# Substitutions in a nanobody designed against RuvC

The target is RuvC from an Omnitrophica bacterium, an enzyme that cuts DNA crossover junctions.

Target sequence: MRILGVDPGLGITGYGVIEAGAGRFKLLEAGIVKSSSRHTLAQRLTSLYRGIRDVVREYRPTDLILEKLYSHYRHQMTAIAMAHARGVIALTAGEFPRLRLVSYSAKRIKKALTGNGNASKMQVQRTVQGILRLKKLPAPADVSDALALAIAHAYITRANRNREEG

Starting nanobody (VHH) sequence: QVKLQQSGGGLVQPGGSLRLSCAASESIRFINSMGWYRQAPGNQRELVATIYFRSEPEYADSVKGRFTISRDNAKNTVYLQMNNLEPGDTAVYYCNLNTGVSLSDEDDYWGQGTQVTVSS

A model of the two together, with the target as the first chain:
Amino acid sequence: MRILGVDPGLGITGYGVIEAGAGRFKLLEAGIVKSSSRHTLAQRLTSLYRGIRDVVREYRPTDLILEKLYSHYRHQMTAIAMAHARGVIALTAGEFPRLRLVSYSAKRIKKALTGNGNASKMQVQRTVQGILRLKKLPAPADVSDALALAIAHAYITRANRNREEG
Amino acid sequence: QVKLQQSGGGLVQPGGSLRLSCAASESIRFINSMGWYRQAPGNQRELVATIYFRSEPEYADSVKGRFTISRDNAKNTVYLQMNNLEPGDTAVYYCNLNTGVSLSDEDDYWGQGTQVTVSS
Repeated sequence: MRILGVDPGLGITGYGVIEAGAGRFKLLEAGIVKSSSRHTLAQRLTSLYRGIRDVVREYRPTDLILEKLYSHYRHQMTAIAMAHARGVIALTAGEFPRLRLVSYSAKRIKKALTGNGNASKMQVQRTVQGILRLKKLPAPADVSDALALAIAHAYITRANRNREEG
Repeated sequence: QVKLQQSGGGLVQPGGSLRLSCAASESIRFINSMGWYRQAPGNQRELVATIYFRSEPEYADSVKGRFTISRDNAKNTVYLQMNNLEPGDTAVYYCNLNTGVSLSDEDDYWGQGTQVTVSS
């Protein structure tokens, strides 16, 4: 199973592609899609679209994972920028008929990774580091967060499959 | 430990072209960015060009339209094509790699340096 996690942001979007199988994870690619604040909104969204589309074309994941949006963000401009970026990622998934777009709450992601739905961001990032056997935390934090989404999805789908079979 | 091996460079007349290469010992799919910096004698090292793995490249204003940065993922190599070279481009050129996944953003790796000399 090949899974793409995406942590959207207008200036920096983190992404990570993992292959999950036989109880193991293989990191295939991780990084950022960056755009300049000197560019127009349309130019920035185009760059984001092209970056993520190229990842999907190369790795052909079956699932693209996002975090669910919440209507109660304290920083409205940050939420708006994230919604623009998230919309472009959803559009990208829509272009690929065999790519399923999946969203999870932050609490569900945290619980899947750490066993604690209220885990801190640092606890989640260190868990990602440990699972993937990375020497240091992935940076910027957007990359760690994207990998967390992908790993969480792999755990959640394994647990669902086990209940159905057994 | 990432290691960067640079090649290319040399002496060229004004208006000439050179291509610099930088090969990484590990997959460049695990990096945030690679770039080229240059340092002329008596000056500080300055950014020339940066390539992000999934984003459009960025260039210093002084080289826009003349230099092109590109990558070959199969060879883990980044290239700097330098056209219409000017005497002011004379410097030691350093490849830089900023890692993301295996290492923190604080882990910058540098190539050994390649001399580029533009003179008549």

Residues are numbered sequentially along each chain, not by an antibody scheme. All structures and binding effects described here are computer predictions, not laboratory measurements.

On the target, the site centers on a strand running from L27 to K34. To one side lie Y15 and a helix bearing G51, V55, E58 and Y59. To the other lies a loop from R133 to P140, followed by V143. The starting binder reaches the strand and helix with CDR1 and CDR2, and meets the loop mainly with CDR3.

Each variant adds one substitution to the current lead, the best design so far, and replaces it only if predicted to bind better.

## R54K

Binder R54, in CDR2, packs against target Y15, G51 and V55 and forms salt bridges with target E29 and E58. The prediction for R54K: probably a far worse binder.

The variant has no reliable docking position, so there are no new contacts to read. Lysine keeps the charge, which suggests that charge alone is insufficient. Arginine reaches farther, and its flat guanidinium group can donate hydrogen bonds in several directions.

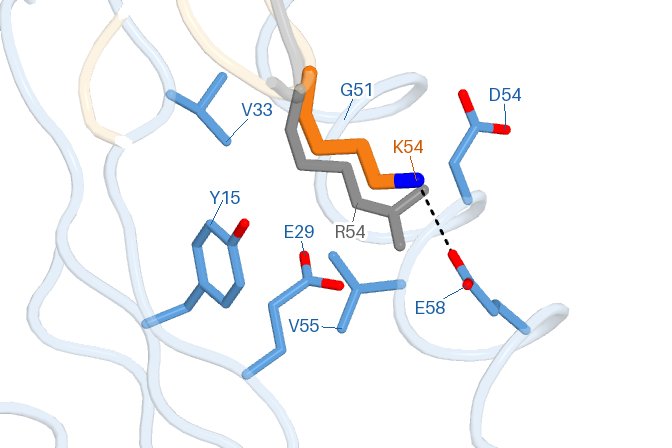
R54K near target Y15, E29, V55 and E58, with the old side chain in gray, the new one in orange and target residues in blue. Here and below, any dashes link polar atoms that lie close in one sampled model; the text follows the consensus of the predictions, so the two can differ.

## S55A

Binder S55, also in CDR2, hydrogen bonds to the backbone of target K34. Next to the current lead, the S55A variant is predicted to bind worse.

Its placement on the target is uncertain. Alanine is serine without the hydroxyl, so the loss of that bond to the strand is the likely cause.

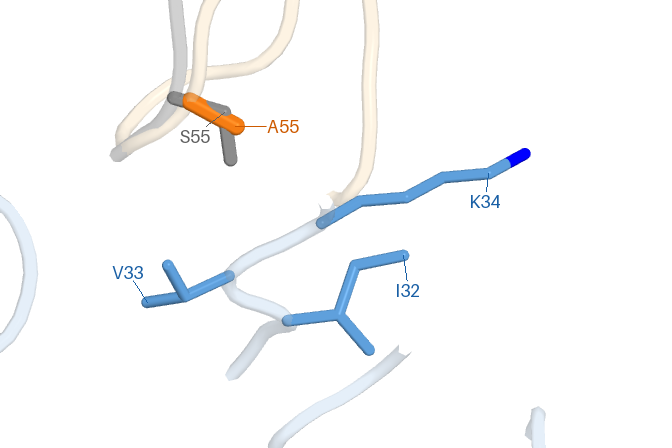
S55A beside target I32, V33 and K34.

## R54S

This substitution puts a small polar residue in place of the binder arginine that pairs with target E29 and E58. If we introduce R54S, we expect looser binding.

No dependable complex emerges. Serine is uncharged and presumably too short to reach the glutamates or cover target V55. The available contacts do not explain why the penalty is smaller than with lysine.

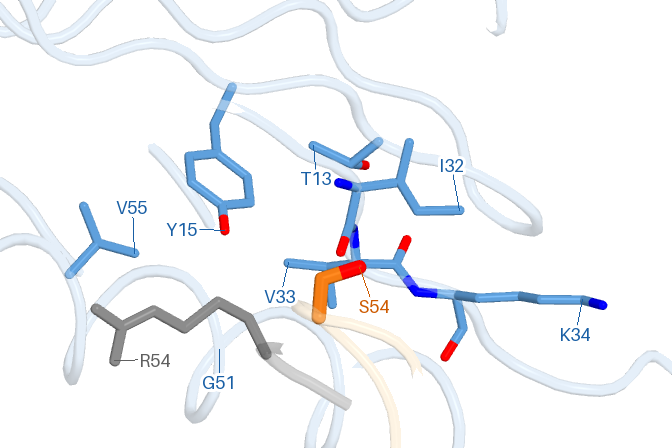
R54S laid onto the earlier design's pose, near target Y15, G51 and V55.

## N32L

Binder N32, in CDR1, hydrogen bonds to the backbone of target A139. If N32L is made, the binder is predicted to bind better.

The leucine packs against target I32 and P140. In CDR3, binder S102 also gains a backbone-to-backbone hydrogen bond with target K135 and packs against target K136. Covering a nonpolar patch between strand and loop seems to be worth more than the asparagine's hydrogen bond. The N32L variant becomes the current lead.

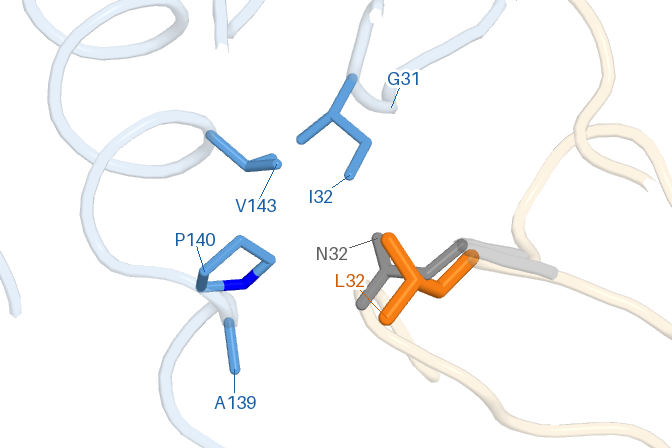
N32L among target G31, I32, A139, P140 and V143.

## R54H

In the current lead, binder R54 still packs against target Y15 and V55 and bridges target E29 and E58. In terms of predicted binding, R54H is a large step backward.

The binder cannot be placed with confidence. Histidine offers a flat, nitrogen-containing group, but it is shorter and mostly uncharged at neutral pH, so it probably cannot sustain the salt bridges.

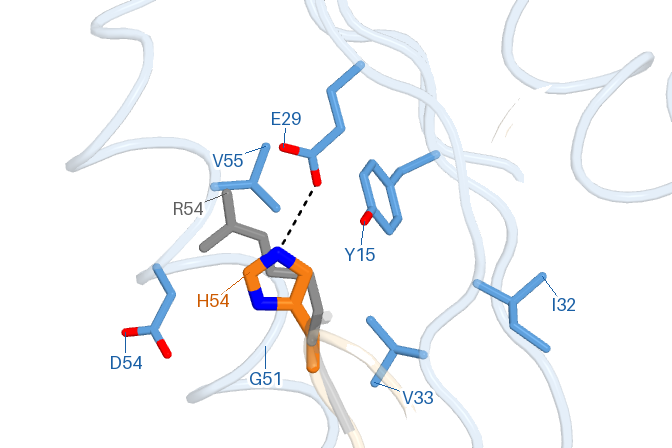
R54H near target Y15, E29, D54 and V55.

## R54K on the N32L background

Lysine again replaces the binder arginine that engages target Y15, E29, V55 and E58, this time with leucine at binder position 32. The prediction for R54K here: probably a much worse binder.

Once more the docking is unreliable. The added packing in CDR1 apparently cannot make up for the arginine's reach and geometry.

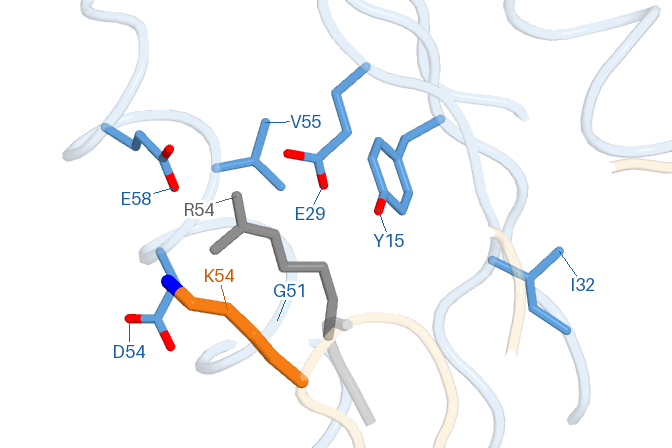
R54K laid onto the earlier design's pose, near target Y15, E29, V55 and E58.

## Y52L

Binder Y52, in CDR2, lies against target I32 and K34 and hydrogen bonds to that lysine. Compared with the current lead, the Y52L variant is predicted to bind far worse.

No trustworthy arrangement of the complex results. Leucine is hydrophobic but lacks both the broad ring and the hydroxyl. Either loss could matter, and this variant does not separate them.

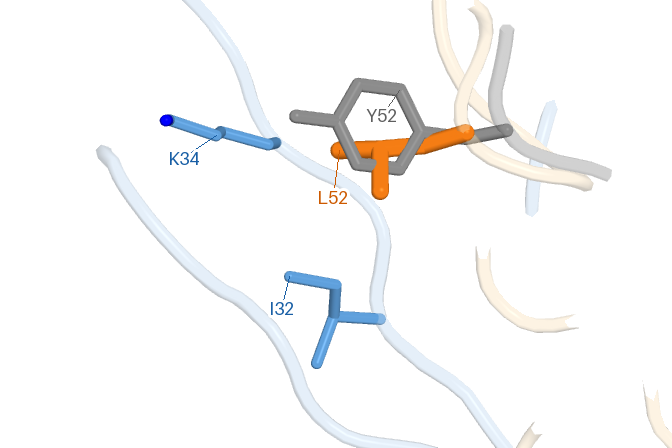
Y52L beside target I32 and K34.

## S55L

Binder S55 now hydrogen bonds to the backbone of target I32 and K34 and packs against the lysine. If we introduce S55L, we expect much looser binding.

The variant finds no convincing position on the target. Like alanine, leucine has no hydroxyl, and its bulk probably also crowds the strand, which would account for the larger penalty.

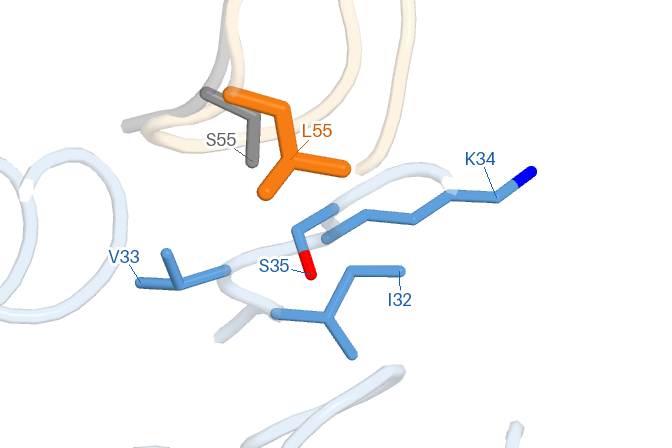
S55L laid onto the earlier design's pose, beside target I32, V33, K34 and S35.

## R29N

Binder R29, in CDR1, bonds to target E58 and Y59 in the starting design, but in the current lead it only grazes target L28, E29 and Y59. If R29N is made, the binder is expected to bind worse.

The asparagine brushes target L28 and E29. So small a change in contacts does not explain the result, although losing a positive charge near the target's glutamates may contribute.

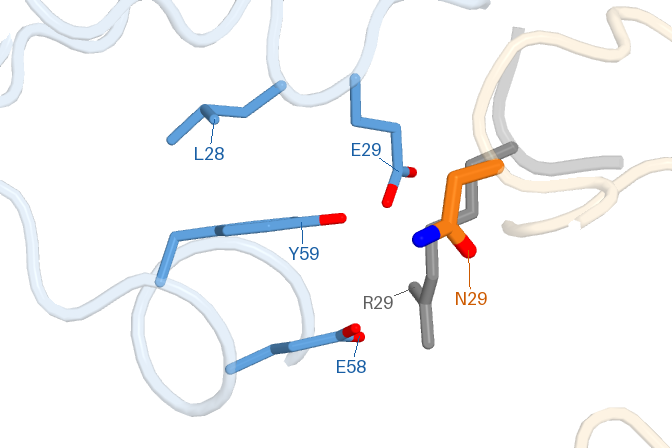
R29N near target L28, E29, E58 and Y59.

## D107Y

Binder D107, in CDR3, packs against target K136 and forms a salt bridge with it. In terms of predicted binding, D107Y is an improvement over the current lead.

The tyrosine packs against target K136 and A139 and hydrogen bonds to the backbone of target L137. Binder D105 gains a hydrogen bond to target K136 involving the backbone, while binder T99 loses one. Exposed salt bridges often contribute little, and a less polar side chain lying along the lysine may serve better. The current lead is now N32L/D107Y.

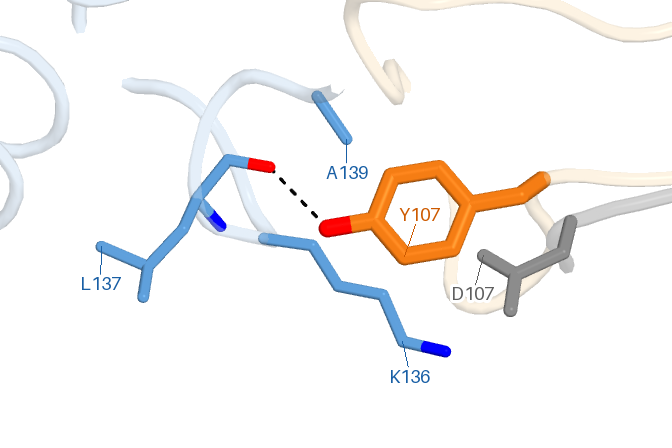
D107Y beside target K136, L137 and A139.

## E58R

The binder's own E58, in CDR2, forms a salt bridge with target K34. The prediction for E58R: probably a worse binder.

The arginine puts a positive charge close to that lysine. Binder S55 also stops packing against target K34, and binder V101 against target L27. Turning an attraction into a repulsion is the likely cause, so the glutamate stays.

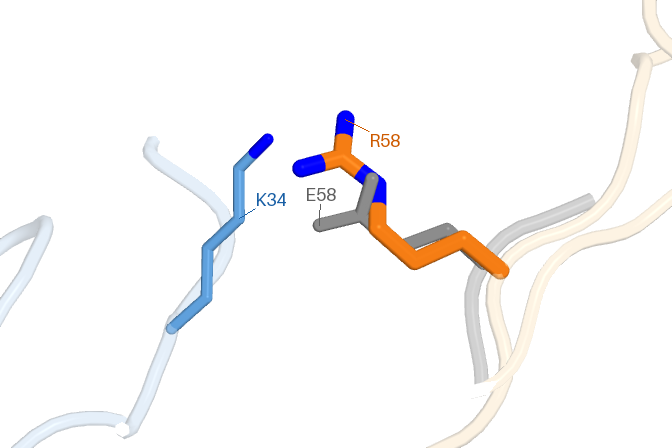
Binder substitution E58R beside target K34.

## L103R

Binder L103, in CDR3, makes only glancing contact with target K135. Next to the current lead, the L103R variant is predicted to bind about equally well.

The arginine skims target L132, R133, L134 and K135 without a firm interaction. The position appears to lie at the rim of the interface, where a side chain can turn toward water. The substitution is not kept.

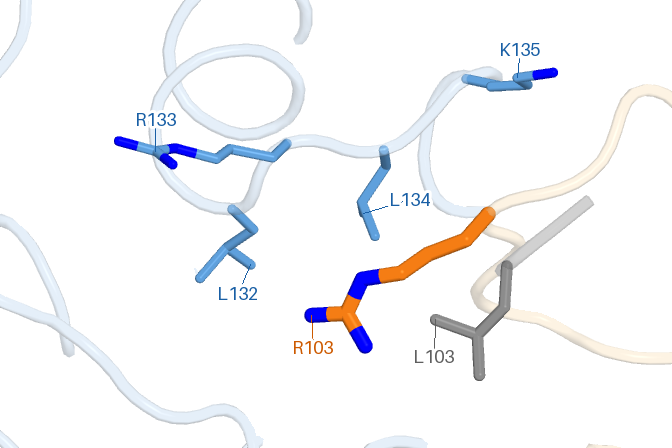
L103R near target L132, R133, L134 and K135.

## G100P

Binder G100, in CDR3, makes a backbone-to-backbone hydrogen bond with target A139. If we introduce G100P, we expect much tighter binding.

The proline preserves that bond and packs against target A30 and V143. Binder V101 gains packing against target P138, while binder F53 loses its packing against target E29. Proline probably fills a small nonpolar hollow that glycine leaves empty, and its ring may also stiffen CDR3 in a suitable shape. The current lead becomes N32L/G100P/D107Y.

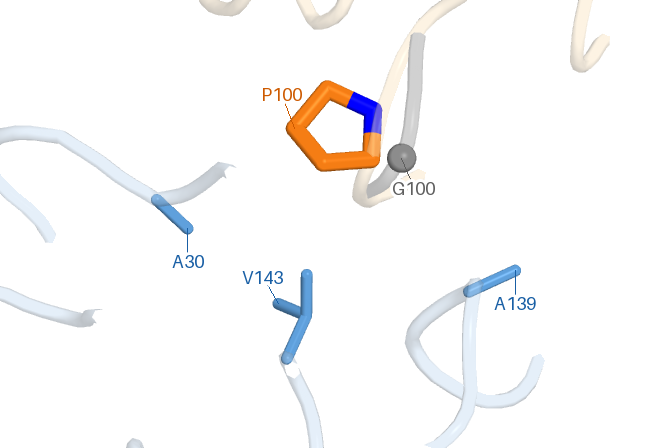
G100P among target A30, A139 and V143.

## S102T

Binder S102, in CDR3, hydrogen bonds through its backbone to the backbone of target K135. If S102T is made, the binder is expected to bind about as well as before.

Threonine keeps the bond and adds packing against target K136. The main interaction here uses no side chain, which may be why an extra methyl group matters so little. The current lead retains serine.

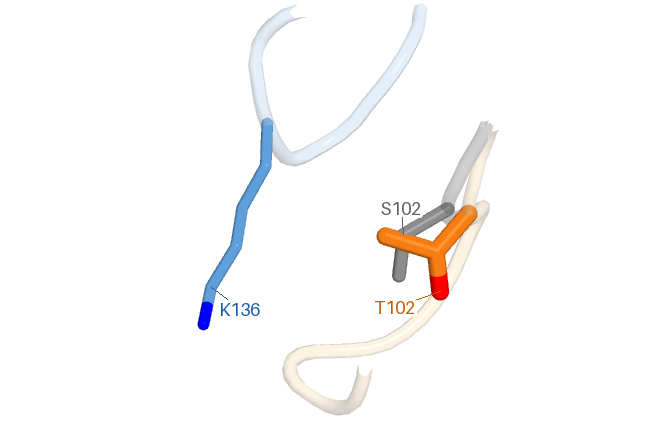
S102T beside target K136.

## R54M

Binder R54 continues to pack against target Y15 and V55 and pair with target E29 and E58. In terms of predicted binding, R54M is a large step backward from the current lead.

The binder docks differently, with the methionine against target P138 and A139 and a backbone-to-backbone hydrogen bond to the latter. Methionine is long but cannot form salt bridges. Together with lysine, serine and histidine, it suggests that the original orientation depends on arginine's combination of length, charge and shape.

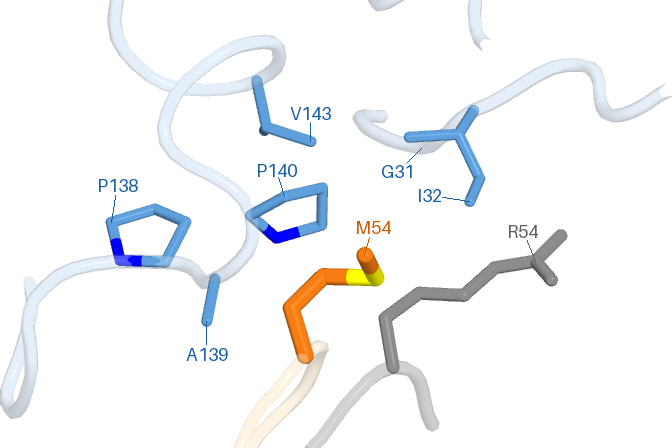
R54M with the old binder laid onto the new pose, near target P138, A139 and P140.

## Y107L

Binder Y107 packs against target K136 and A139 and hydrogen bonds to the backbone of target L137. The prediction for Y107L: probably a neutral change.

Leucine retains only the packing against target K136. The ring and its hydrogen bond therefore look dispensable, and the earlier gain over aspartate may come from nonpolar contact with the lysine or from removing the acid. Tyrosine stays in the current lead.

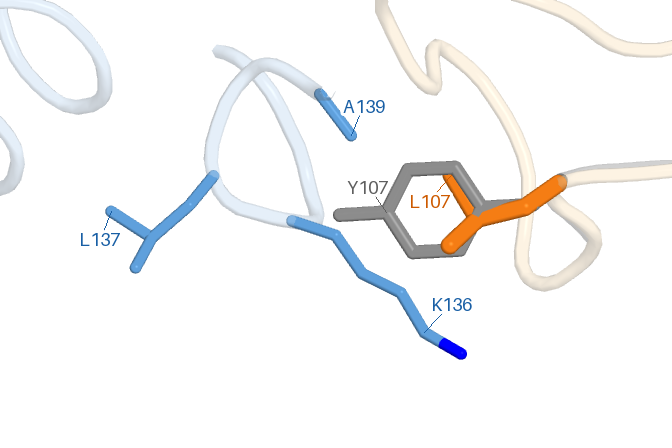
Y107L beside target K136, L137 and A139.

## P100E

Binder P100 packs against target A30 and V143, and its backbone bonds to that of target A139. Compared with the current lead, the P100E variant is predicted to bind far worse.

Its position on the target is unresolved. Glutamate would presumably force a larger, charged side chain into a nonpolar hollow, while also giving up proline's rigidity.

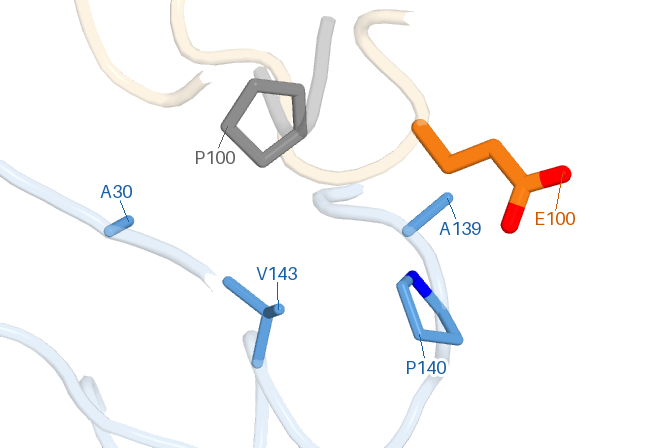
P100E laid onto the earlier design's pose, near target A30, A139, P140 and V143.

## The final design

The best design overall is N32L/G100P/D107Y. It is predicted to bind far better than the starting nanobody, and its interface is modelled with confidence.

Final sequence: QVKLQQSGGGLVQPGGSLRLSCAASESIRFILSMGWYRQAPGNQRELVATIYFRSEPEYADSVKGRFTISRDNAKNTVYLQMNNLEPGDTAVYYCNLNTPVSLSDEYDYWGQGTQVTVSS

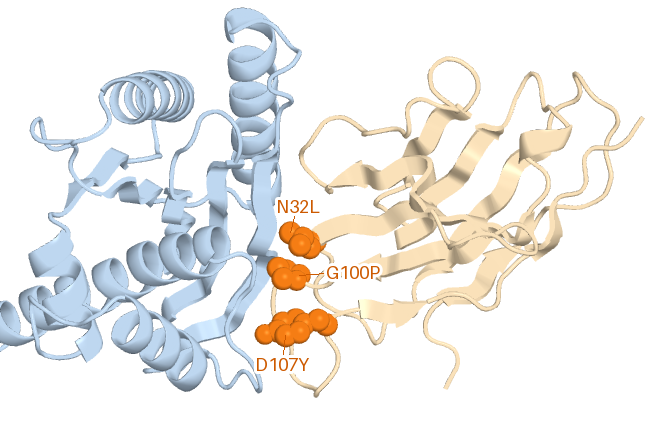
The final complex, with the target in pale blue, the binder in pale orange and the side chains that differ from the start as orange spheres.

## What this target wants from a binder

The predictions favor a precise set of polar contacts from CDR2. Binder position 54 calls for arginine, which packs against target Y15 and V55 and pairs with target E29 and E58. Around target K34, they favor tyrosine at binder position 52, the small hydroxyl-bearing serine at 55 and glutamate at 58.

Between the target's strand and loop, they favor nonpolar side chains: leucine at binder position 32 against target I32 and P140, and proline at 100 against target A30 and V143. Binder F30 and V101 add packing around target L27, though neither is varied here. CDR3 holds the target loop through backbone hydrogen bonds at binder positions 100 and 102, with tyrosine or leucine at 107 lying against target K136. Position 102 accepts serine or threonine, and 103 accepts leucine or arginine.

The predictions argue against replacing binder R54, even with lysine, and against losing the tyrosine at 52 or the hydroxyl at 55. They also disfavor a positive charge facing target K34, an acid at binder position 100 and, for less clear reasons, asparagine in place of binder R29.